# Mutating a minibinder against a HAD-IIIA family hydrolase

The target was a HAD-IIIA family hydrolase.

Target sequence: MPILAESDFSRRAAELEWILCDADGVLTDGGLYYDRRGHNQLRFDARDGLGLKLAQLAGLKVGILSGRDSAALERRASELKLEFLAMGVADKRAGLETFLTRHNTVARRIAYVGDDLPDLVVLGQCGLSFAPADAAQEVRDVVHRVLDNPGGHGAVREMVELVLRARGDWDQLFSRFTFDS

Starting binder sequence: HLSEEELRKLFKELADRVKAKIKEKRPDIEVEEVPMSPRYQVISFYKGNVARFFEAFAKDDGSFKLLYIKGGEKVEVSEEDLVDVAIELLDS

Backbone model:
């Protein structure tokens, strides 16, 4: 994937309808935690939560394609009122095709952030592609932007900020948090 | 070996049976199928904005291998149990 000029990045950002995320290693750090009953526990970053809410306020829809079947993930998606959650997605190519059909959209209108080899098929087709700082080397080599932050530690927040700035939406949203808005 | 036309008919019949059973048990759940190849479709179950996916692979004898993710592993389910498993996953 070639590195994009700023004008090409901005043009692609303006065409987006969706932010679509993997969960493990993106919204989380990839750690697998189990309680006494064997239920999976996940840690999410609060910064990513506000980031995704800001994307929604800017008119972007947010979804998750996860290979994981997790009550914690479903709870997080519900808290953030995400527009889409697919769990148990073993084949990300099939997950993408199902998503595109369901939402009557095209890959060009999606920003995707992924961290490992199963994500390559989505990253190669989407309108803008991102990887956390600690993503697999093969993923980092092909995305439009490698983020400074690792998965589960602000990577998704950083990605949203880059997209919103490129769309010209950031200053309007930022003003909601100041006295001079 | 089955032609592509025969495969399409088998998948449509499967989808019709699954949709009929869902409509009877849980009309709030939507079912969609997406062809991936002549012998492979995804059957998706939606409860609002939450989706659970099943992989359906057609066999030469006209039956299906049906797979889903449970506990991080791919698990086979019978056609008889498919709808109930989908409901259980969505209601979890």
């Amino acid at each position: 994937m070639p590195i994009l000029a700023e004008s090409d990045f901005s043009r692609r950002a303006a065409e987006l309808e969706w932010i679509l995320c993997d969960a493990d290693g993106v919204l989380t750090d990839g750690g697998l935690y189990y309680d006494r009953r064997g239920h999976n526990q996940l840690r999410f970053d609060a910064r990513d939560g506000l980031g995704l809410k800001l994307a929604q306020l800017a008119g972007l829809k947010v979804g998750i394609l996860s290979g994981r079947d997790s009550a914690a993930l479903e709870r997080r998606a519900s808290e953030l009122k995400l527009e889409f959650l697919a769990m148990g997605v073993a084949d990300k190519r099939a997950g993408l095709e199902t998503f595109l059909t369901r939402h009557n959209t095209v890959a060009r209108r999606i920003a995707y952030v992924g961290d490992d080899l199963p994500d390559l098929v989505v990253l190669g087709q989407c309108g803008l592609s991102f990887a956390p700082a600690d993503a697999a080397q093969e993923v980092r080599d092909v995305v439009h932007r490698v983020l400074d932050n690792p998965g589960g530690h602000g990577a998704v927040r950083e990605m949203v900020e880059l997209v919103l700035r490129a769309r010209g939406d950031w200053d309007q949203l930022f003003s909601r948090f100041t006295f001079d808005s | 070996h089955l032609s592509e036309e025969e495969l399409r008919k088998l998948f449509k019949e499967l989808a019709d049976r699954v949709k009929a059973k869902i409509k009877e048990k849980r009309p709030d759940i939507e079912v969609e199928e997406v062809p991936m190849s002549p012998r492979y479709q995804v059957i998706s179950f939606y409860k609002g904005n939450v989706a659970r996916f099943f992989e359906a692979f057609a066999k030469d004898d006209g039956s299906f291998k049906l797979l889903y993710i449970k506990g991080g592993e791919k698990v086979e389910v019978s056609e008889e149990d498919l709808v109930d498993v989908a409901i259980e996953l969505l209601d979890s």

All structures were generated by a model, and the effects on binding were predicted from them, not measured.

## Round 1: Positions 34 and 36

With V to T at position 34 and M to R at position 36, the complex was predicted to form less readily. Binder V34 had lain against E97, T98 and T101 of a target helix; threonine hydrogen-bonded to T98 and reached A94 but left T101. Binder R36 traded methionine's contact with target E97 for a salt bridge to D91, bringing its charge near target R93. Repulsion or lost nonpolar surface may have outweighed the new bonds. The parent was kept.

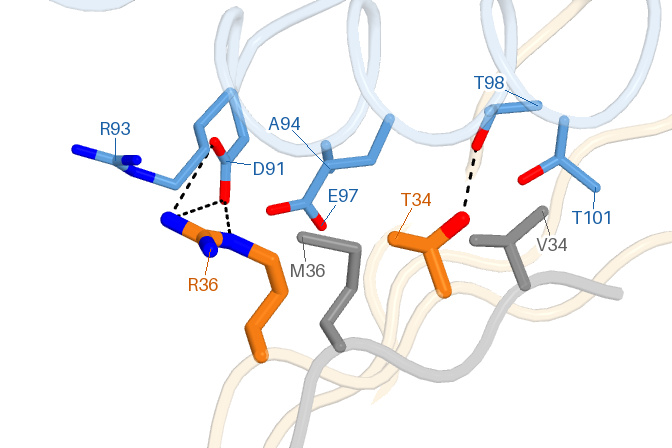
V to T at position 34 and M to R at position 36, with old side chains in gray, new ones in orange, and target residues including D91, R93 and T98 in blue. Only one of the repeated predictions is pictured each time, with dashes for its possible hydrogen bonds; only those that persist from model to model count as bonds in the text.

## Round 2: Position 51

Under A to I at position 51, predicted affinity went down. Binder A51, in the third strand, touched target F84 and A86 and paired its backbone with L85 and M87. Isoleucine kept these contacts except the hydrogen bond to M87. A side chain that branches beside the backbone may have fitted poorly where the strands met, and alanine stayed.

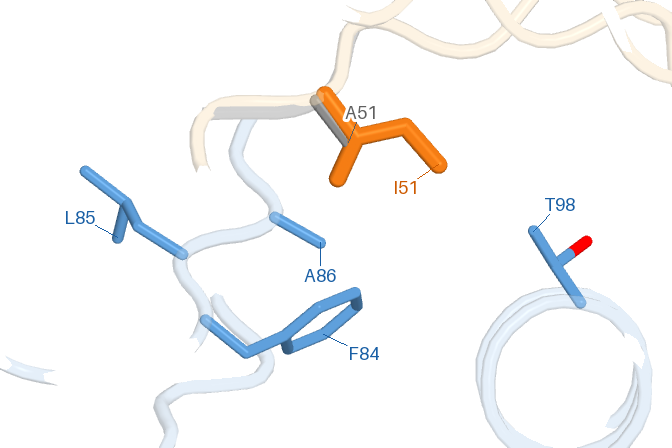
A to I at position 51, beside target F84, L85 and A86.

## Round 3: Positions 36 and 52

With M to Q at position 36 and R to K at position 52, the modelled binder appeared to bind less tightly. Lysine preserved arginine's salt bridge to target D69 and contact with M87. Glutamine, however, reached only target A94, whereas methionine had also covered R93 and E97. This suggested a cost at position 36, although neither mutation was tested alone. Both were dropped.

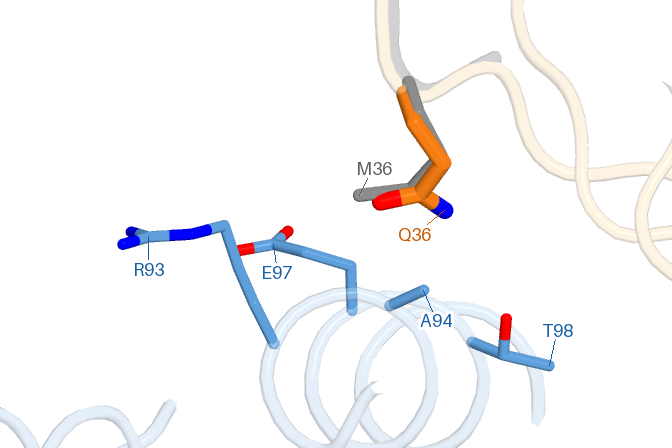
M to Q at position 36, near target R93, A94 and E97.

## Round 4: Position 90

After L to K at position 90, the complex was expected to form less readily. Either residue, in the binder's second helix, only grazed target E74. Elsewhere, binder Y68 gained a hydrogen bond to target D69, while binder V34 and R52 lost touch with target T101 and M87, respectively. The effect may have been indirect, and leucine was retained.

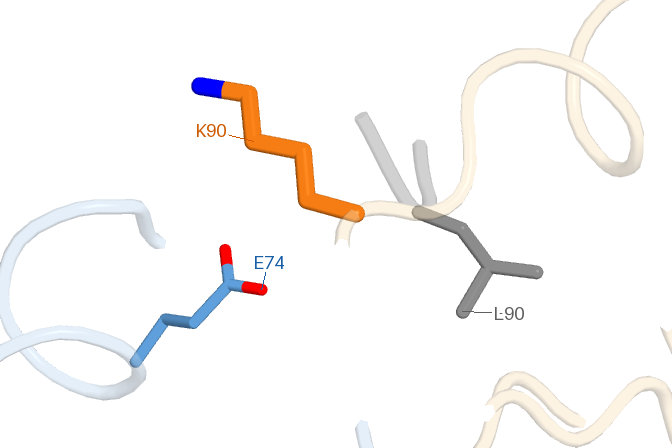
L to K at position 90 near target E74, with the old binder superimposed on the new pose.

## Round 5: Positions 40 and 51

Under Y to T at position 40 and A to D at position 51, predicted affinity fell sharply. Threonine lost tyrosine's faint contacts with target D91 and A94. Aspartate kept the strand pairing and formed a salt bridge with target R102, but binder E30 lost its own bridge to that arginine. Placing a charge against nonpolar target F84 and A86 was plausibly costly, though its share was unknown. The parent stood.

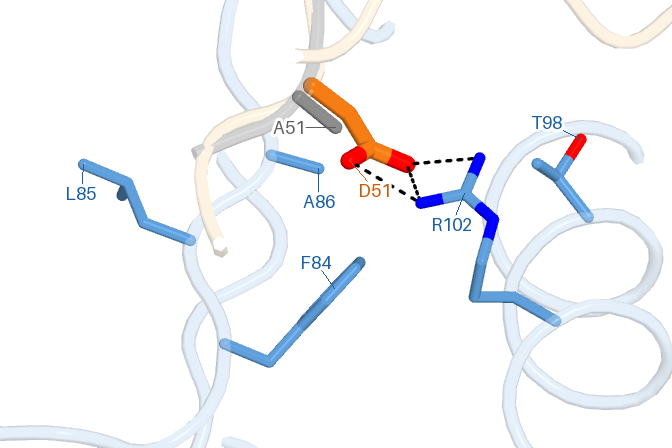
A to D at position 51, with target F84, A86 and R102.

## Round 6: Position 49

With N to G at position 49, the binder was predicted to bind less tightly. In this binder loop, asparagine had hydrogen-bonded to the backbone of target L82 and rested against E83. Glycine retained only the backbone bond to target L85. Removing the side chain probably loosened the loop's hold, and the mutation was discarded.

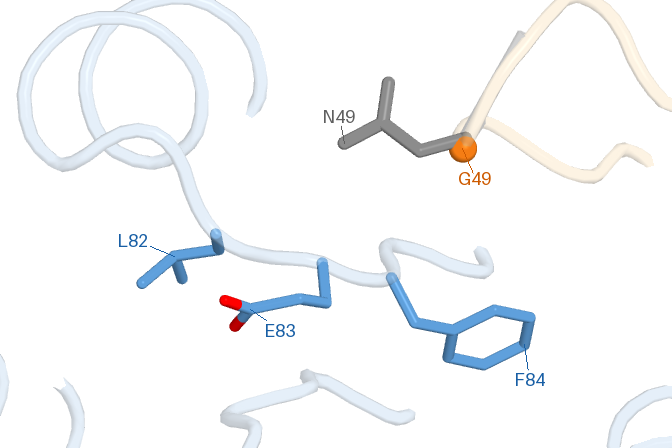
N to G at position 49, next to target L82, E83 and F84.

## Round 7: Positions 53 and 55

After F to H at position 53 and E to L at position 55, the complex was predicted to form far less readily. Binder F53 had nestled among target A86, V89, G95 and T98, which the smaller, more polar histidine merely brushed. Leucine removed a negative charge near target D91 but scarcely reached A90. The lost packing probably outweighed any electrostatic relief, and neither mutation was kept.

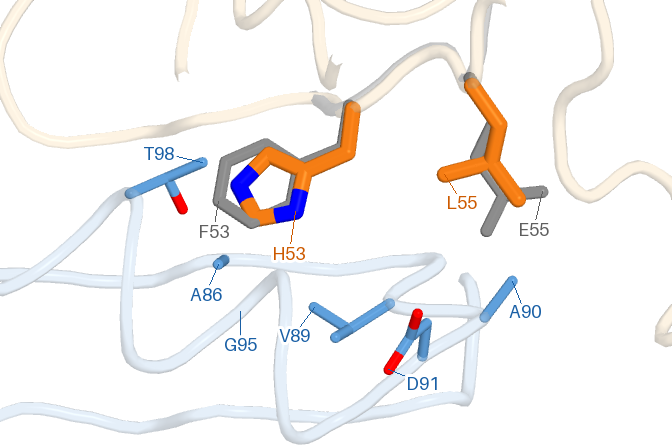
F to H at position 53 and E to L at position 55, among target A86, V89, D91 and T98.

## Round 8: Position 89

Under L to H at position 89, computed affinity went down. Both residues, in the binder's second helix, made only glancing contact with target D69, so the contacts did not explain the result. The parent was unchanged.

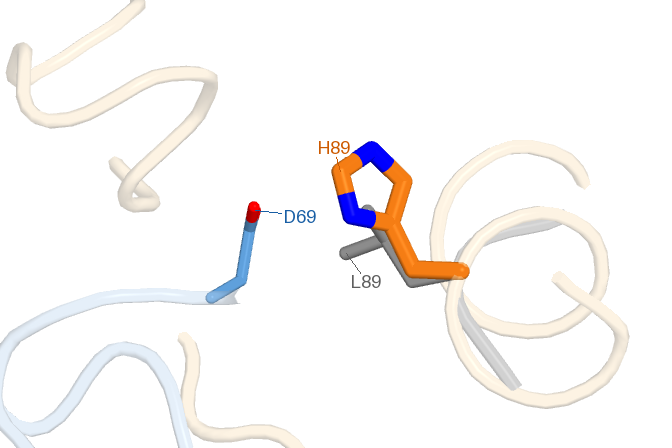
L to H at position 89, near target D69.

## Round 9: Position 46

With Y to F at position 46, the modelled binder appeared to bind more tightly. Tyrosine, in the binder's second strand, had leaned on target R102; phenylalanine did so too and also met F84. Without its hydroxyl group, the ring may have settled more easily beside this nonpolar neighbour. The variant became the parent.

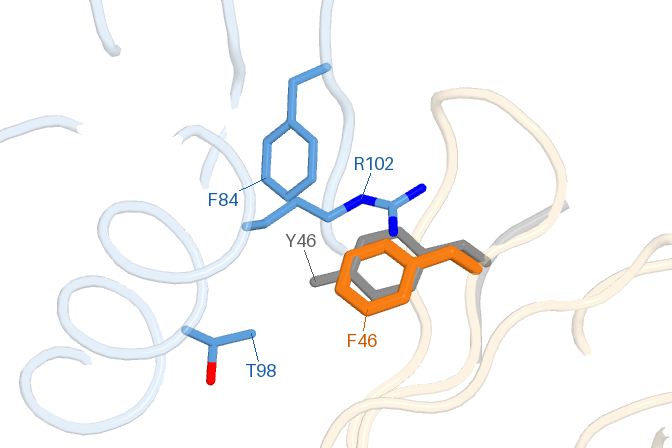
Y to F at position 46, with target F84, T98 and R102.

## Round 10: Position 46

After F to D at position 46, the complex was expected to form less readily. Aspartate gained a salt bridge to target R102 but lost F84, while binder E30 and E32 lost their bridges to R102. The added acid seemed to displace existing partners at the price of an aromatic contact. Phenylalanine stayed.

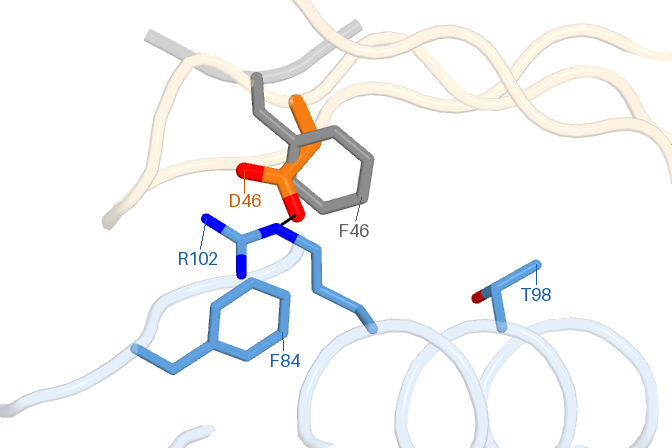
F to D at position 46, beside target F84, T98 and R102.

## Round 11: Positions 36 and 51

Under M to L at position 36 and A to I at position 51, predicted affinity dropped steeply. Leucine touched target R93 and A94 but lacked methionine's reach to E97. Isoleucine kept the strand pairing this time, yet binder F46 parted from target F84. Branched side chains may have suited neither site, and the parent was retained.

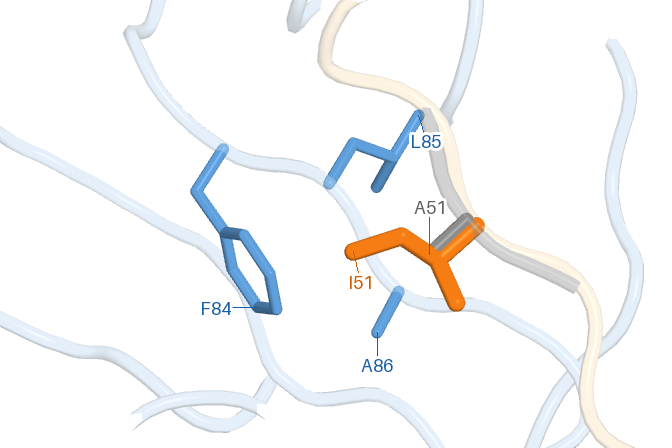
A to I at position 51, against target F84, L85 and A86.

## Round 12: Positions 49 and 50

With N to D at position 49 and V to M at position 50, the binder was predicted to bind much less tightly. Aspartate, lacking asparagine's amide donor, lost the hydrogen bond to target L82 and lay against acidic E83. Methionine exchanged valine's contact with target L85 for one with E74. Either change could have weakened this end of the strand pairing; neither was carried forward.

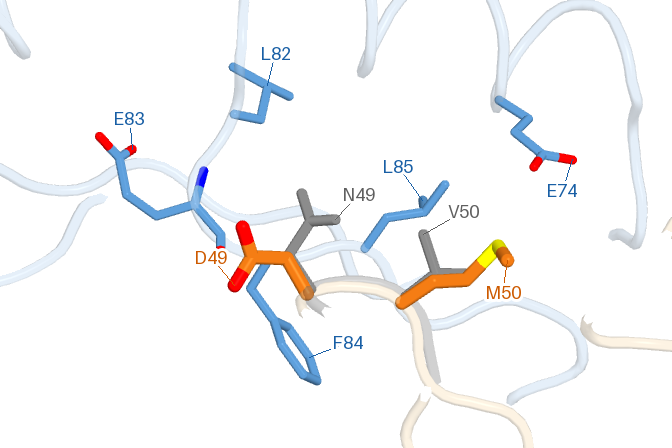
N to D at position 49 and V to M at position 50, with target E74, L82, E83 and L85.

## Round 13: Position 51

After A to W at position 51, the complex was predicted to form less readily. Tryptophan kept alanine's contacts and added target T98 and F99. Binder F46 lost target F84, and binder F53 shifted from target A86 and T98 to A94. The rigid ring may have been too bulky for the site, and alanine remained.

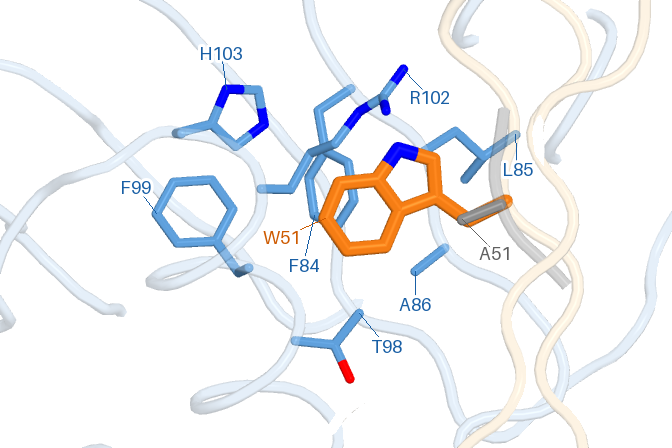
A to W at position 51, among target F84, A86, T98 and F99.

## Round 14: Position 51

Under A to M at position 51, predicted affinity went up. Methionine preserved alanine's contacts and extended to target T98, while binder F53 gained target G88, A90 and A94. Binder F46 and F53 lost the same contacts as with tryptophan, so those losses alone could not explain either outcome. A flexible, unbranched chain probably filled the space with less strain. This variant became the parent.

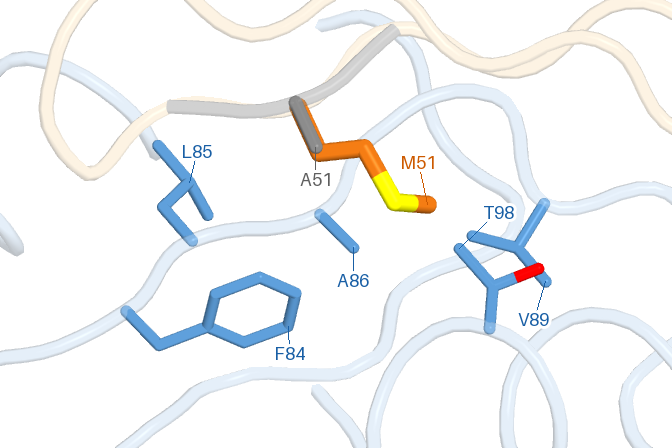
A to M at position 51, with target F84, A86 and T98.

## Round 15: Positions 32 and 53

With E to I at position 32 and F to Q at position 53, the modelled binder appeared to bind more tightly. Isoleucine, in the binder's first strand, gave up a salt bridge to target R102 but still lay against it. Glutamine replaced phenylalanine's broad contact around the target's G88–D91 loop with a hydrogen bond to T98, keeping A94. Binder F46 now touched target F84 and T98, and the backbone of binder G48 hydrogen-bonded to target R102. These gains may have outweighed the losses, though neither mutation could be credited alone. Both were kept.

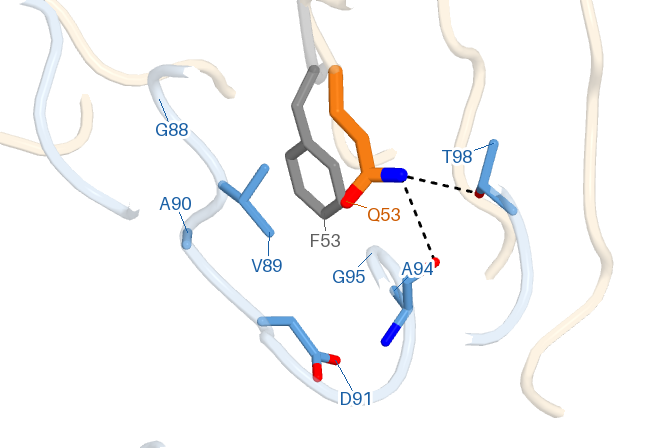
F to Q at position 53, near target V89, A94 and T98.

## The final design and the target's preferences

The best design carried I32, F46, M51 and Q53 and was predicted to bind far more tightly than the starting binder.

Final binder sequence: HLSEEELRKLFKELADRVKAKIKEKRPDIEVIEVPMSPRYQVISFFKGNVMRQFEAFAKDDGSFKLLYIKGGEKVEVSEEDLVDVAIELLDS

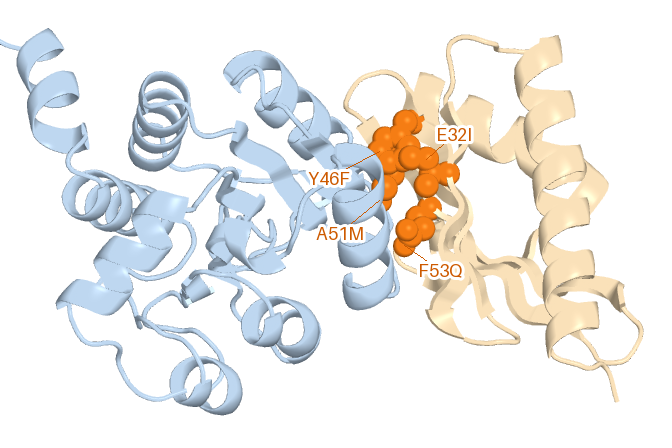
The final complex, with the target in pale blue, the binder in pale orange and side chains that differ from the start as orange spheres.

The predictions favored backbone pairing of binder positions 49 and 51 with target L85 and M87, supported by asparagine's hydrogen-bond donor at 49 and a flexible, nonpolar methionine at 51. Phenylalanine suited binder position 46, against target F84 and R102. Along the target helix, the preferred designs kept binder V34 and the long M36, and isoleucine at 32 and glutamine at 53 were favored as a pair. Binder E30 and R52 supplied salt bridges to target R102 and D69, respectively.

The predictions disfavored aspartate at binder position 46, glycine at 49, branched or very bulky residues at 51, and the polar replacements tried at 89 and 90. Aspartate at 49 or 51 and histidine at 53 also fared poorly, though each was seen only alongside another mutation. An added salt bridge was not enough to improve predicted binding when existing contacts were lost.